The target is a HEPN AbiU2-like domain-containing protein from Burkholderiales.

Target sequence: MQDRTATNTQRSSATIEERLQGVKSAVEAAQDEAILAVQFHETWRPTIADADLRRRMGHSFATHSFHIIRMALRREVLLALMRLWDKDSRAVKVTGIAELLRDKAFFDELVRERASRIGFRFDVTESMRDTLEPKRDQILALVRKYTHGKERPTLLERLTTLRHEQLAHRQTREPTDPAELQHTDEEVEEFYQDTLEIVGLMLSVFLGRAFDIAGDAKDVFQHHAKFFWAAARGERTAGHPFFKPRPE

Starting nanobody, numbered sequentially along the chain: EVQLVESGGGVVQPGGSLRLSCAASGFSISDYLLYWYRQAAGIERELIASIDMYGRTNYVDSVKGRFTISRDNSENTMYLQMNSLRAEDTGLYYCAAENFHYAQTGEPDYWGQGTLVTVSS

Folding the sequences together gives this model.
């Protein structure tokens, strides 16, 4: 009786501390998944948004492979997003982190832990709460946007179906109804941007880390993708063996 | 460039008053926890007051009721009003700033160079 009570009390305290460390590791992993999603998204986006690229690839011997590459890149974006939102994984993901943030005792301990990193002689816990609480509330609102709908199939189920249909459609039929594709693409784009915002807020709340995923990571990989597709069109840009920079 | 510059130090008699200023440039103080430290000769630098982005203040016991920290985000400046000055208040006074959203080390991000306060009879 006494050992069970003492063990439960110790497990409860260690559970909060262990959960904090586990969540910090999960947020690090979420950052890595978000960066991967940005890499694929920015490489994929010109295949939709660059009319010259589509025109030059759409009526050539490259057309089939271009469509395969476009679909593969899009699939990898969807897979990264689905991994971030996976409920069945052993690792804690976006929805599991949100559950922890809803727990008052857990959030209070997170606030105290973050405040302790700043504190010298003064207790800044209330100031830290005022800083973190709005960010927590924003995370929870964004997560709720995708987890509290009553519709079936769920968004993730629809995205899985969409991925399979887009791959099959691109291999066997052209073109799909542009209005349906545009509507679906807008829904996925919003989910992508909201997911990046959630991860950015988690980095700030749990790690105190400033990383503008939607800005800084996007800019880097958008730049790389621009040169990749230029080379695929036969252009010689900086980094090409035969590139000759213009005189200034 | 990022700078914190203190001013307003000087020589004052016991019981007198001084008002220190800390002007920031190269960044906005709006997101920063702001500090005043002092350093007497031969002693480690001591945190004496803080003010956060929400106006909450803290003081060590030796200055409570005599010193008042304040901030003016529109002027990008922090102040320390020092009243009822004592000989033991003599020292170098530093301002410091720490980003509250992203602080991870427990040390301020920026320091001023200090302003000398001398309380002499």
């Amino acid at each position: 009786m006494q050992d069970r009570t003492a063990t439960n009390t110790q497990r409860s305290s260690a559970t909060i501390e262990e959960r904090l460390q586990g969540v910090k590791s999960a947020v690090e992993a979420a950052q890595d998944e978000a960066i991967l999603a940005v890499q694929f998204h920015e490489t994929w986006r010109p295949t939709i948004a660059d009319a010259d690229l589509r025109r030059r690839m759409g009526h050539s011997f490259a057309t089939h492979s271009f469509h395969i590459i476009r679909m593969a890149l899009r699939r990898e974006v969807l897979l990264a997003l689905m991994r971030l939102w996976d409920k069945d994984s052993r690792a804690v993901k976006v929805t599991g982190i949100a559950e922890l943030l809803r727990d008052k005792a857990f959030f209070d301990e997170l606030v105290r832990e973050r405040a302790s990193r700043i504190g010298f002689r003064f207790d800044v816990t209330e100031s830290m709460r005022d800083t973190l609480e709005p960010k927590r509330d924003q995370i929870l609102a964004l997560v709720r946007k995708y987890t509290h709908g009553k519709e079936r199939p769920t968004l993730l189920e629809r995205l899985t179906t969409l991925r399979h249909e887009q791959l099959a459609h691109r291999q066997t039929r052209e073109p799909t109804d542009p209005a349906e594709l545009q509507h679906t693409d807008e829904e996925v784009e919003e989910f992508y941007q909201d997911t990046l915002e959630i991860v950015g807020l988690m980095l700030s709340v749990f790690l105190g880390r400033a990383f503008d995923i939607a800005g800084d990571a996007k800019d880097v990989f958008q730049h790389h993708a621009k040169f990749f597709w230029a080379a695929a069109r036969g252009e010689r840009t900086a980094g090409h063996p035969f590139f000759k920079p213009r005189p200034e | 460039e990022v700078q914190l510059v203190e001013s307003g130090g000087g020589v004052v008699q016991p019981g007198g008053s001084l008002r220190l200023s800390c002007a920031a440039s190269g960044f906005s103080i709006s997101d920063y926890l702001l500090y005043w430290y002092r350093q007497a000769a031969g002693i480690e630098r001591e945190l004496i007051a803080s003010i956060d982005m929400y106006g909450r203040t803290n003081y060590v016991d030796s200055v409570k009721g005599r010193f008042t920290i304040s901030r003016d985000n529109s002027e990008n400046t922090m102040y320390l009003q020092m009243n009822s000055l004592r000989a033991e208040d003599t020292g170098l006074y530093y301002c410091a700033a720490e980003n509250f959203h992203y602080a991870q080390t427990g040390e301020p991000d920026y320091w001023g160079q200090g302003t000398l306060v001398t309380v002499s009879s």

All structures and changes in binding described here are computed predictions, not measurements.

## Candidate 1: Thr105Asp

The edit places a negative charge in the binder's CDR3, where Thr105 only grazes target Arg117. The Thr105Asp change is predicted to be neutral for binding. Aspartate makes the same marginal contact, probably too loose for the opposite charges to matter. The starting nanobody remains the template, the best design so far and the basis for further edits.

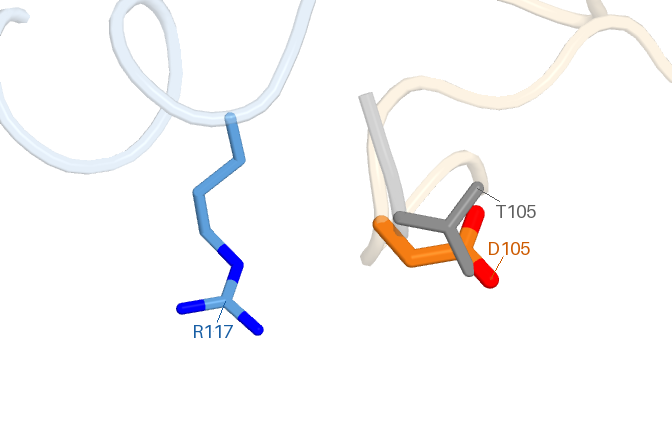
Thr105Asp beside target Arg117, with the old side chain in gray, the new one in orange and the target in blue. Each close-up shows one of several predicted models, with close polar atoms joined by dashes; the text counts only contacts that most of the models share.

## Candidate 2: Gln104Glu and Glu107Asp

In CDR3, Gln104 hydrogen-bonds to the backbone of target Leu207 and Gly208, while Glu107 has no lasting contact. In silico, Gln104Glu with Glu107Asp should not alter affinity for the target. Glu104 makes a backbone hydrogen bond with Gly208 and a salt bridge with target Arg209, but the Leu207 bond disappears and binder Tyr102 leaves Gly208. Gains and losses may cancel, and neither edit is kept.

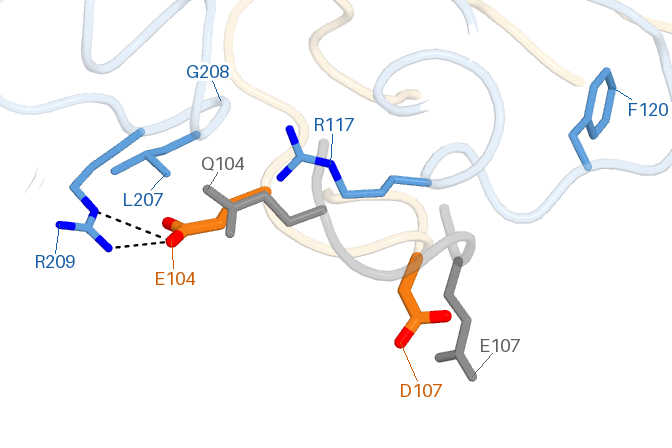
Gln104Glu and Glu107Asp with target Arg117, Phe120, Leu207, Gly208 and Arg209.

## Candidate 3: Tyr54Leu

Tyr54, in CDR2, lies against Ser127 and Asp130 of a target helix and hydrogen-bonds to its Thr131 and the Asp130 backbone. With Tyr54Leu, the predicted affinity of the binder for the target falls sharply, so the template stands. No reliable complex emerges, but a plausible cause is that leucine offers this polar patch no hydrogen-bonding group.

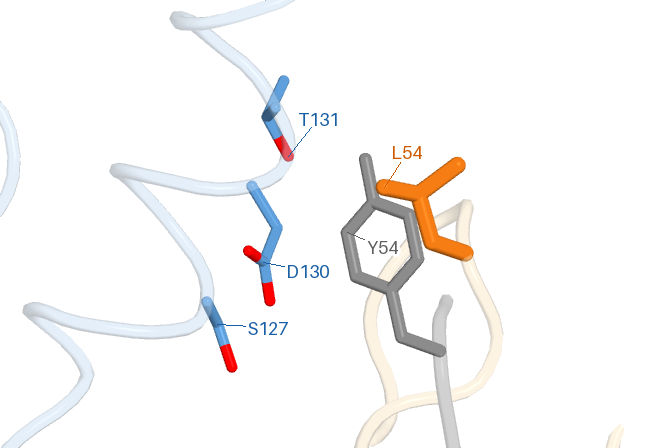
Tyr54Leu with target Ser127, Asp130 and Thr131.

## Candidate 4: Tyr54Arg and Arg56Lys

The same tyrosine becomes arginine, and lysine replaces binder Arg56, which forms salt bridges with target Glu126 and Asp130. For the binder carrying both edits, the modelled association is strongly disfavored relative to the template, and both are dropped. The binder cannot be placed with confidence, nor can the two effects be separated. Positive charge near these acidic residues is apparently not enough.

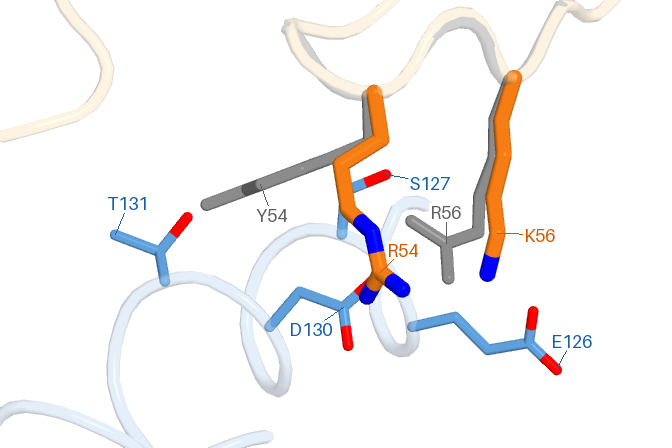
Tyr54Arg and Arg56Lys laid onto the template's pose, with target Glu126, Ser127, Asp130 and Thr131.

## Candidate 5: Phe100Leu and His101Leu

Two CDR3 residues become leucine. Phe100 rests on target Ile118, Val124, Ser127, Met128 and Thr131. His101 touches target Thr131 and Lys135, hydrogen-bonding to that lysine and, through its backbone, to target Arg114. The double change is predicted to help binding greatly, and this candidate becomes the template.

Leu100 retains Ile118, Ser127 and Met128, although binder Glu98 loses its contact with Ile118. Leu101 gives up the hydrogen bond to Lys135, keeps the other contacts and reaches target Ser204. Flexible aliphatic side chains may fit against these helices better than rings do, but neither edit can be credited alone.

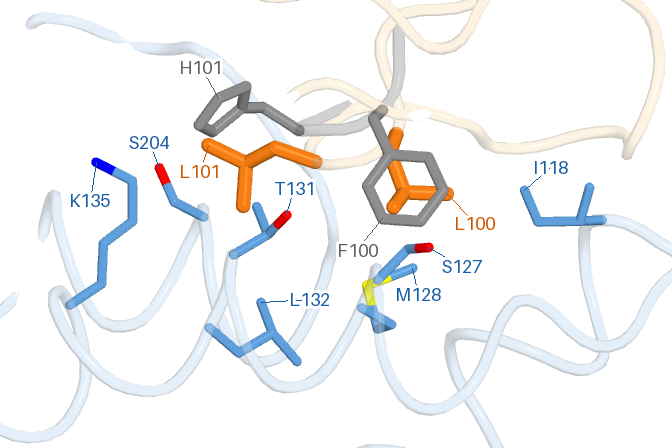
Phe100Leu and His101Leu with target Ile118, Ser127, Met128, Thr131, Leu132, Lys135 and Ser204.

## Candidate 6: Leu33His

Leu33, in CDR1, just brushes target Val124. In silico, Leu33His should leave affinity unchanged. Histidine lightly touches target Val124 and Ser127. Elsewhere, binder Gln104 gains a hydrogen bond to target Arg117, while binder Tyr54 and Leu100 let go of target Thr131 and Ile118, respectively. These shifts may offset one another, and the edit is not kept.

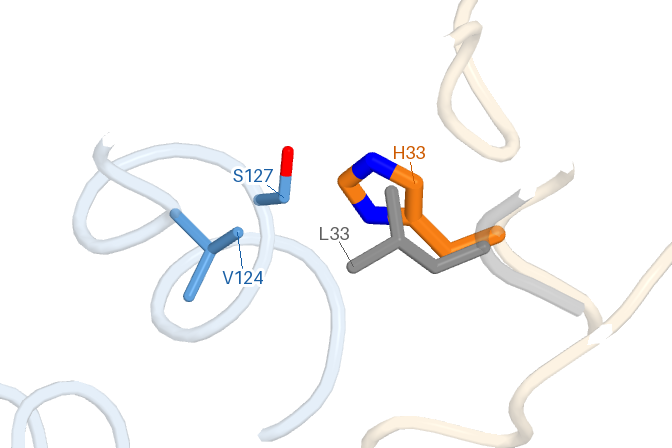
Leu33His with target Val124 and Ser127.

## Candidate 7: Ser50Asn and Arg56Asn

In CDR2, Ser50 touches target Phe122, and Arg56 lies along target Glu126 while pairing with Asp130. With Ser50Asn and Arg56Asn, the computed affinity falls, so the template is retained. Asn50 still meets Phe122, but Asn56 makes no stable contact, and binder Tyr54 loses a hydrogen bond to target Thr131. Losing arginine's reach and charge is the likelier cause, though the paired edits leave this unproven.

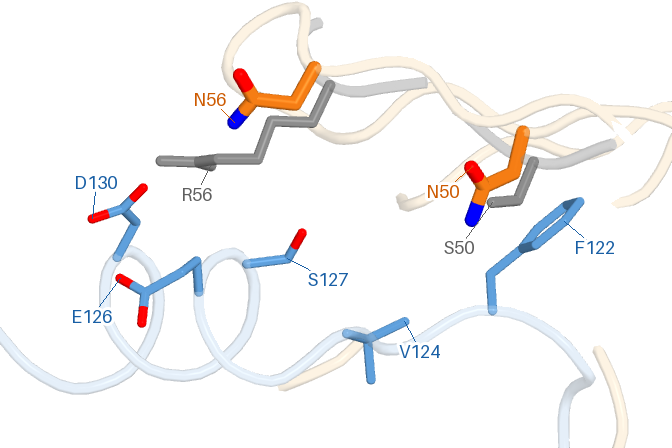
Ser50Asn and Arg56Asn with target Phe122, Val124, Glu126, Ser127 and Asp130.

## Candidate 8: Leu100Asn

Binder Leu100 sits against target Ile118, Ser127 and Met128, and asparagine is a polar residue of similar size. For the binder carrying Leu100Asn, association is predicted to be strongly disfavored relative to the template, which keeps its leucine. There is no dependable structure to inspect. An amide would presumably pay to shed water beside isoleucine and methionine while gaining little in return.

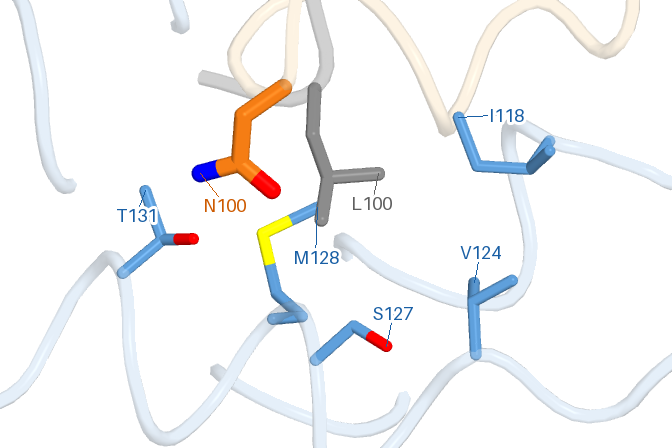
Leu100Asn laid onto the template's pose, with target Ile118, Val124, Ser127, Met128 and Thr131.

## Candidate 9: Asp52Ser and Leu100Ile

The same leucine becomes isoleucine, and serine replaces CDR2 Asp52, which touches and hydrogen-bonds to target Ser127. The combined change is expected to hurt binding severely and is discarded. The bound arrangement is uncertain. Serine may be too short to preserve the hydrogen bond, and isoleucine may fit differently, but this candidate cannot apportion the loss.

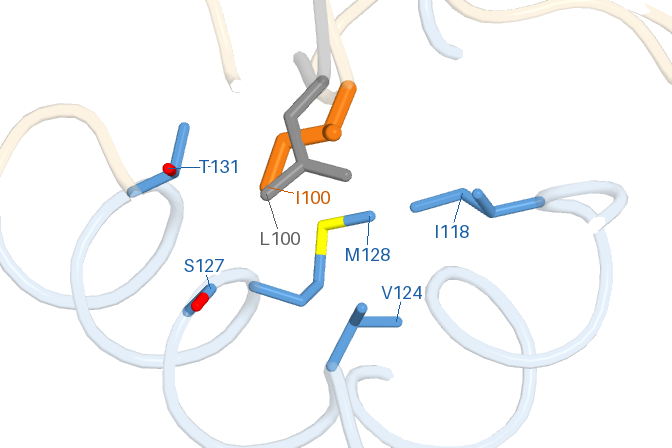
Leu100Ile with target Ile118, Val124, Ser127, Met128 and Thr131.

## Candidate 10: Tyr54Lys

In the template, binder Tyr54 leans on target Asp130 and hydrogen-bonds to its backbone and to Thr131. In silico, Tyr54Lys should raise affinity for the target, and the edit joins the template.

Lys54 lies against Asp130 and forms a salt bridge with it. Binder Met53 now touches target Ser127, and the backbone of binder Leu100 bonds to target Arg114, although binder Asp52 comes close to the like-charged Asp130. The gain may reflect a slimmer polar side chain that engages Asp130 and lets its neighbors settle, rather than charge alone.

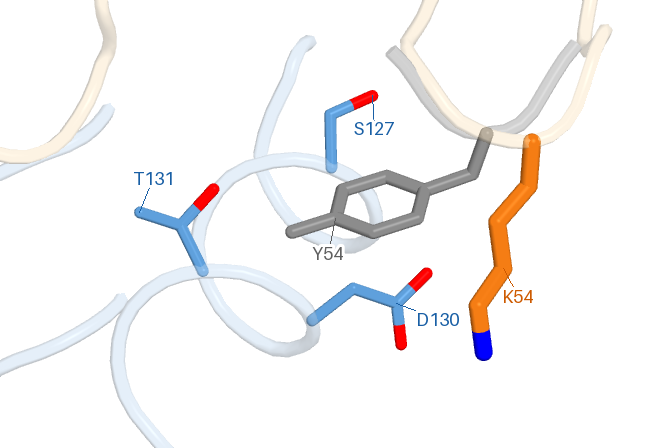
Tyr54Lys with target Ser127, Asp130 and Thr131.

## Candidate 11: Leu101Tyr

Binder Leu101 contacts target Thr131, Lys135 and Ser204, with its backbone bonded to Arg114. With Leu101Tyr, the predicted affinity falls, and leucine stays. Tyrosine preserves all these contacts and adds target Leu132 and Val205, so the contacts do not explain the loss. The larger, rigid ring may crowd the site.

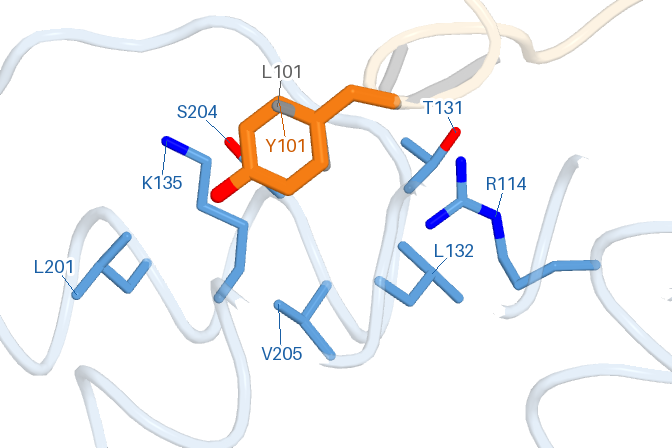
Leu101Tyr with target Arg114, Thr131, Leu132, Lys135, Leu201, Ser204 and Val205.

## Candidate 12: Asp52Leu

Binder Asp52 hydrogen-bonds to target Ser127 but also sits near the negative charge of target Asp130. For the binder carrying Asp52Leu, the computed association is heavily disfavored relative to the template, and the edit is dropped. Leucine only skims target Phe122, Val124 and Ser127. Binder Arg56 loses target Glu126 and Asp130, and binder Val60 loses Phe122. The aspartate's hydrogen bond probably positions CDR2, a benefit that outweighs the nearby repulsion.

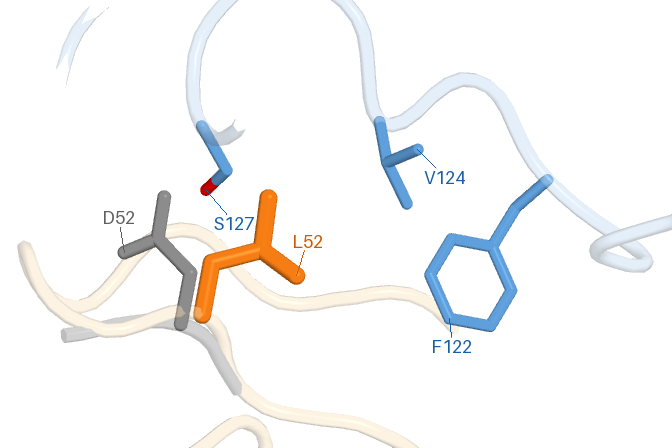
Asp52Leu with target Phe122, Val124 and Ser127.

## Candidate 13: Tyr35Leu

In the template's CDR1, Tyr35 makes only glancing contact with target Ile118. The Tyr35Leu change is predicted to help binding and is carried forward. Binder Leu35 and Leu33 both now press against target Phe120, and binder Gly106 gains a backbone hydrogen bond with Ile118. In exchange, binder Ala103 loses its backbone bond to target Arg114, and binder Gln104 no longer rests on target Gly208. The smaller side chain may let the hydrophobic surface close around Phe120.

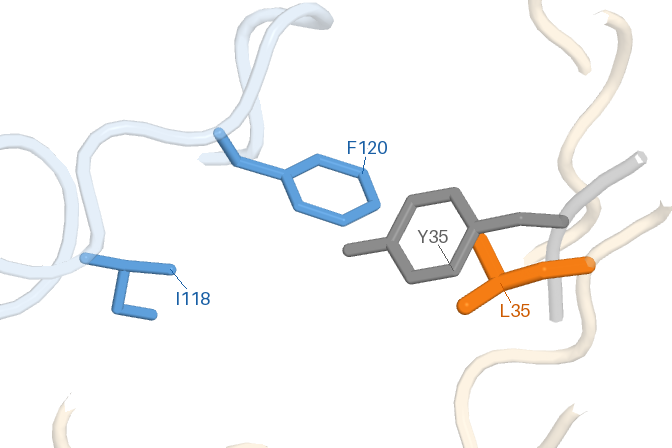
Tyr35Leu with target Ile118 and Phe120.

## Candidate 14: Tyr102Phe

This edit removes the hydroxyl from CDR3 Tyr102, which lies across target Ser204, Gly208, Arg209 and Ala210. In silico, Tyr102Phe should not alter affinity, and the template is unchanged. Phenylalanine keeps all these contacts except Gly208, suggesting that the ring does most of the work.

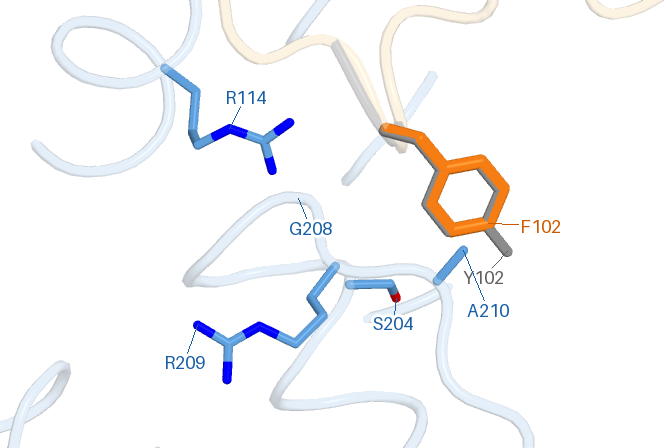
Tyr102Phe with target Arg114, Ser204, Gly208, Arg209 and Ala210.

## Candidate 15: Tyr59Trp

Tyr59, in CDR2, scarcely reaches target Phe122. With Tyr59Trp, the modelled affinity stays about where it was, and tyrosine is retained. The larger ring makes the same faint contact, probably because this position is too peripheral for added bulk to count.

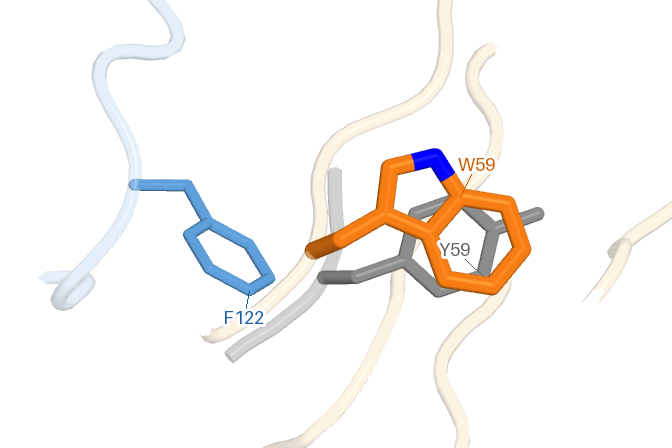
Tyr59Trp with target Phe122.

## Candidate 16: Lys54Ser

In the current template, binder Lys54 rests against target Asp130, though the salt bridge is no longer seen. For the binder carrying Lys54Ser, the predicted association is on par with the template, so lysine stays. Serine hydrogen-bonds to Asp130. This suggests that the position needs a well-fitting polar group, which does not have to be charged.

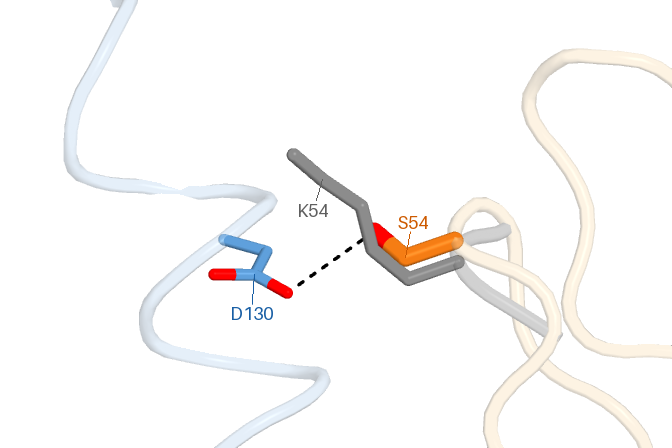
Lys54Ser with target Asp130.

## Candidate 17: Leu100Ile

Binder Leu100 now touches target Ser127, Met128 and Thr131, with its backbone bonded to Arg114. Made alone, the Leu100Ile change is predicted to hurt binding and is not adopted. Isoleucine keeps Met128 but shifts to target Ile118 and Val124, losing Ser127, Thr131 and the Arg114 bond. Branching next to the backbone probably spoils the fit, even at equal size and similar hydrophobicity.

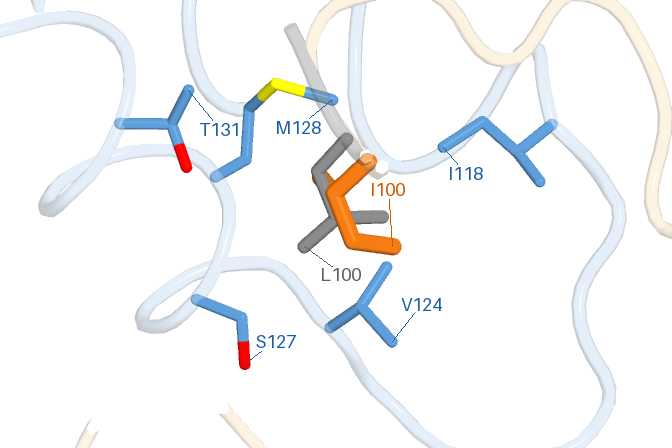
Leu100Ile with target Ile118, Val124, Ser127, Met128 and Thr131.

## The resulting design and the target's preferences

The best design overall is candidate 13, which carries Tyr35Leu, Tyr54Lys, Phe100Leu and His101Leu. It is predicted to bind far better than the starting nanobody, and its interface is modelled with confidence.

Final sequence: EVQLVESGGGVVQPGGSLRLSCAASGFSISDYLLLWYRQAAGIERELIASIDMKGRTNYVDSVKGRFTISRDNSENTMYLQMNSLRAEDTGLYYCAAENLLYAQTGEPDYWGQGTLVTVSS

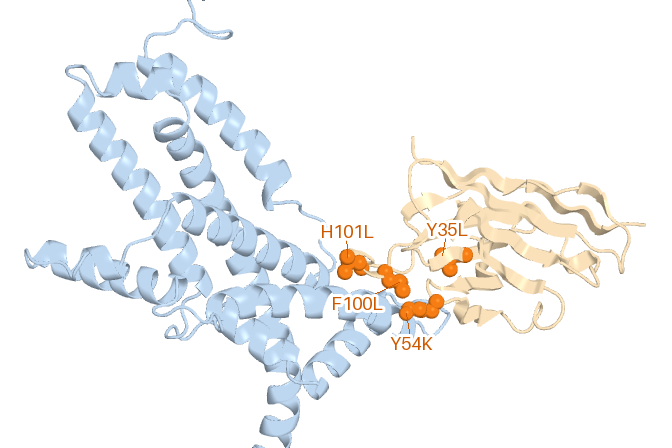
The final complex, with the target in pale blue, the binder in pale orange and the side chains that differ from the start as orange spheres.

The predictions favor hydrophobic side chains of moderate size in two places: leucines at binder positions 100 and 101, against the target helices bearing Met128, Thr131 and Ser204, and leucine at 35, against target Phe120. Binder Leu33, Leu47, Ser50, Asn58 and Val60 complete the surface that receives the target's Phe120 and Phe122 loop.

Opposite target Glu126, Ser127 and Asp130, they favor a polar CDR2, with aspartate at 52, lysine or serine at 54, and probably arginine at 56. Near target Gly208 and Arg209, either tyrosine or phenylalanine serves at binder position 102. The edits tried at 33, 59, 104, 105 and 107 make little predicted difference.

The predictions disfavor leucine at 52 or 54, asparagine or isoleucine at 100, and tyrosine at 101, as well as both paired edits that remove Arg56. Across this site, they reward matching shape and polarity more than added bulk or a longer list of contacts.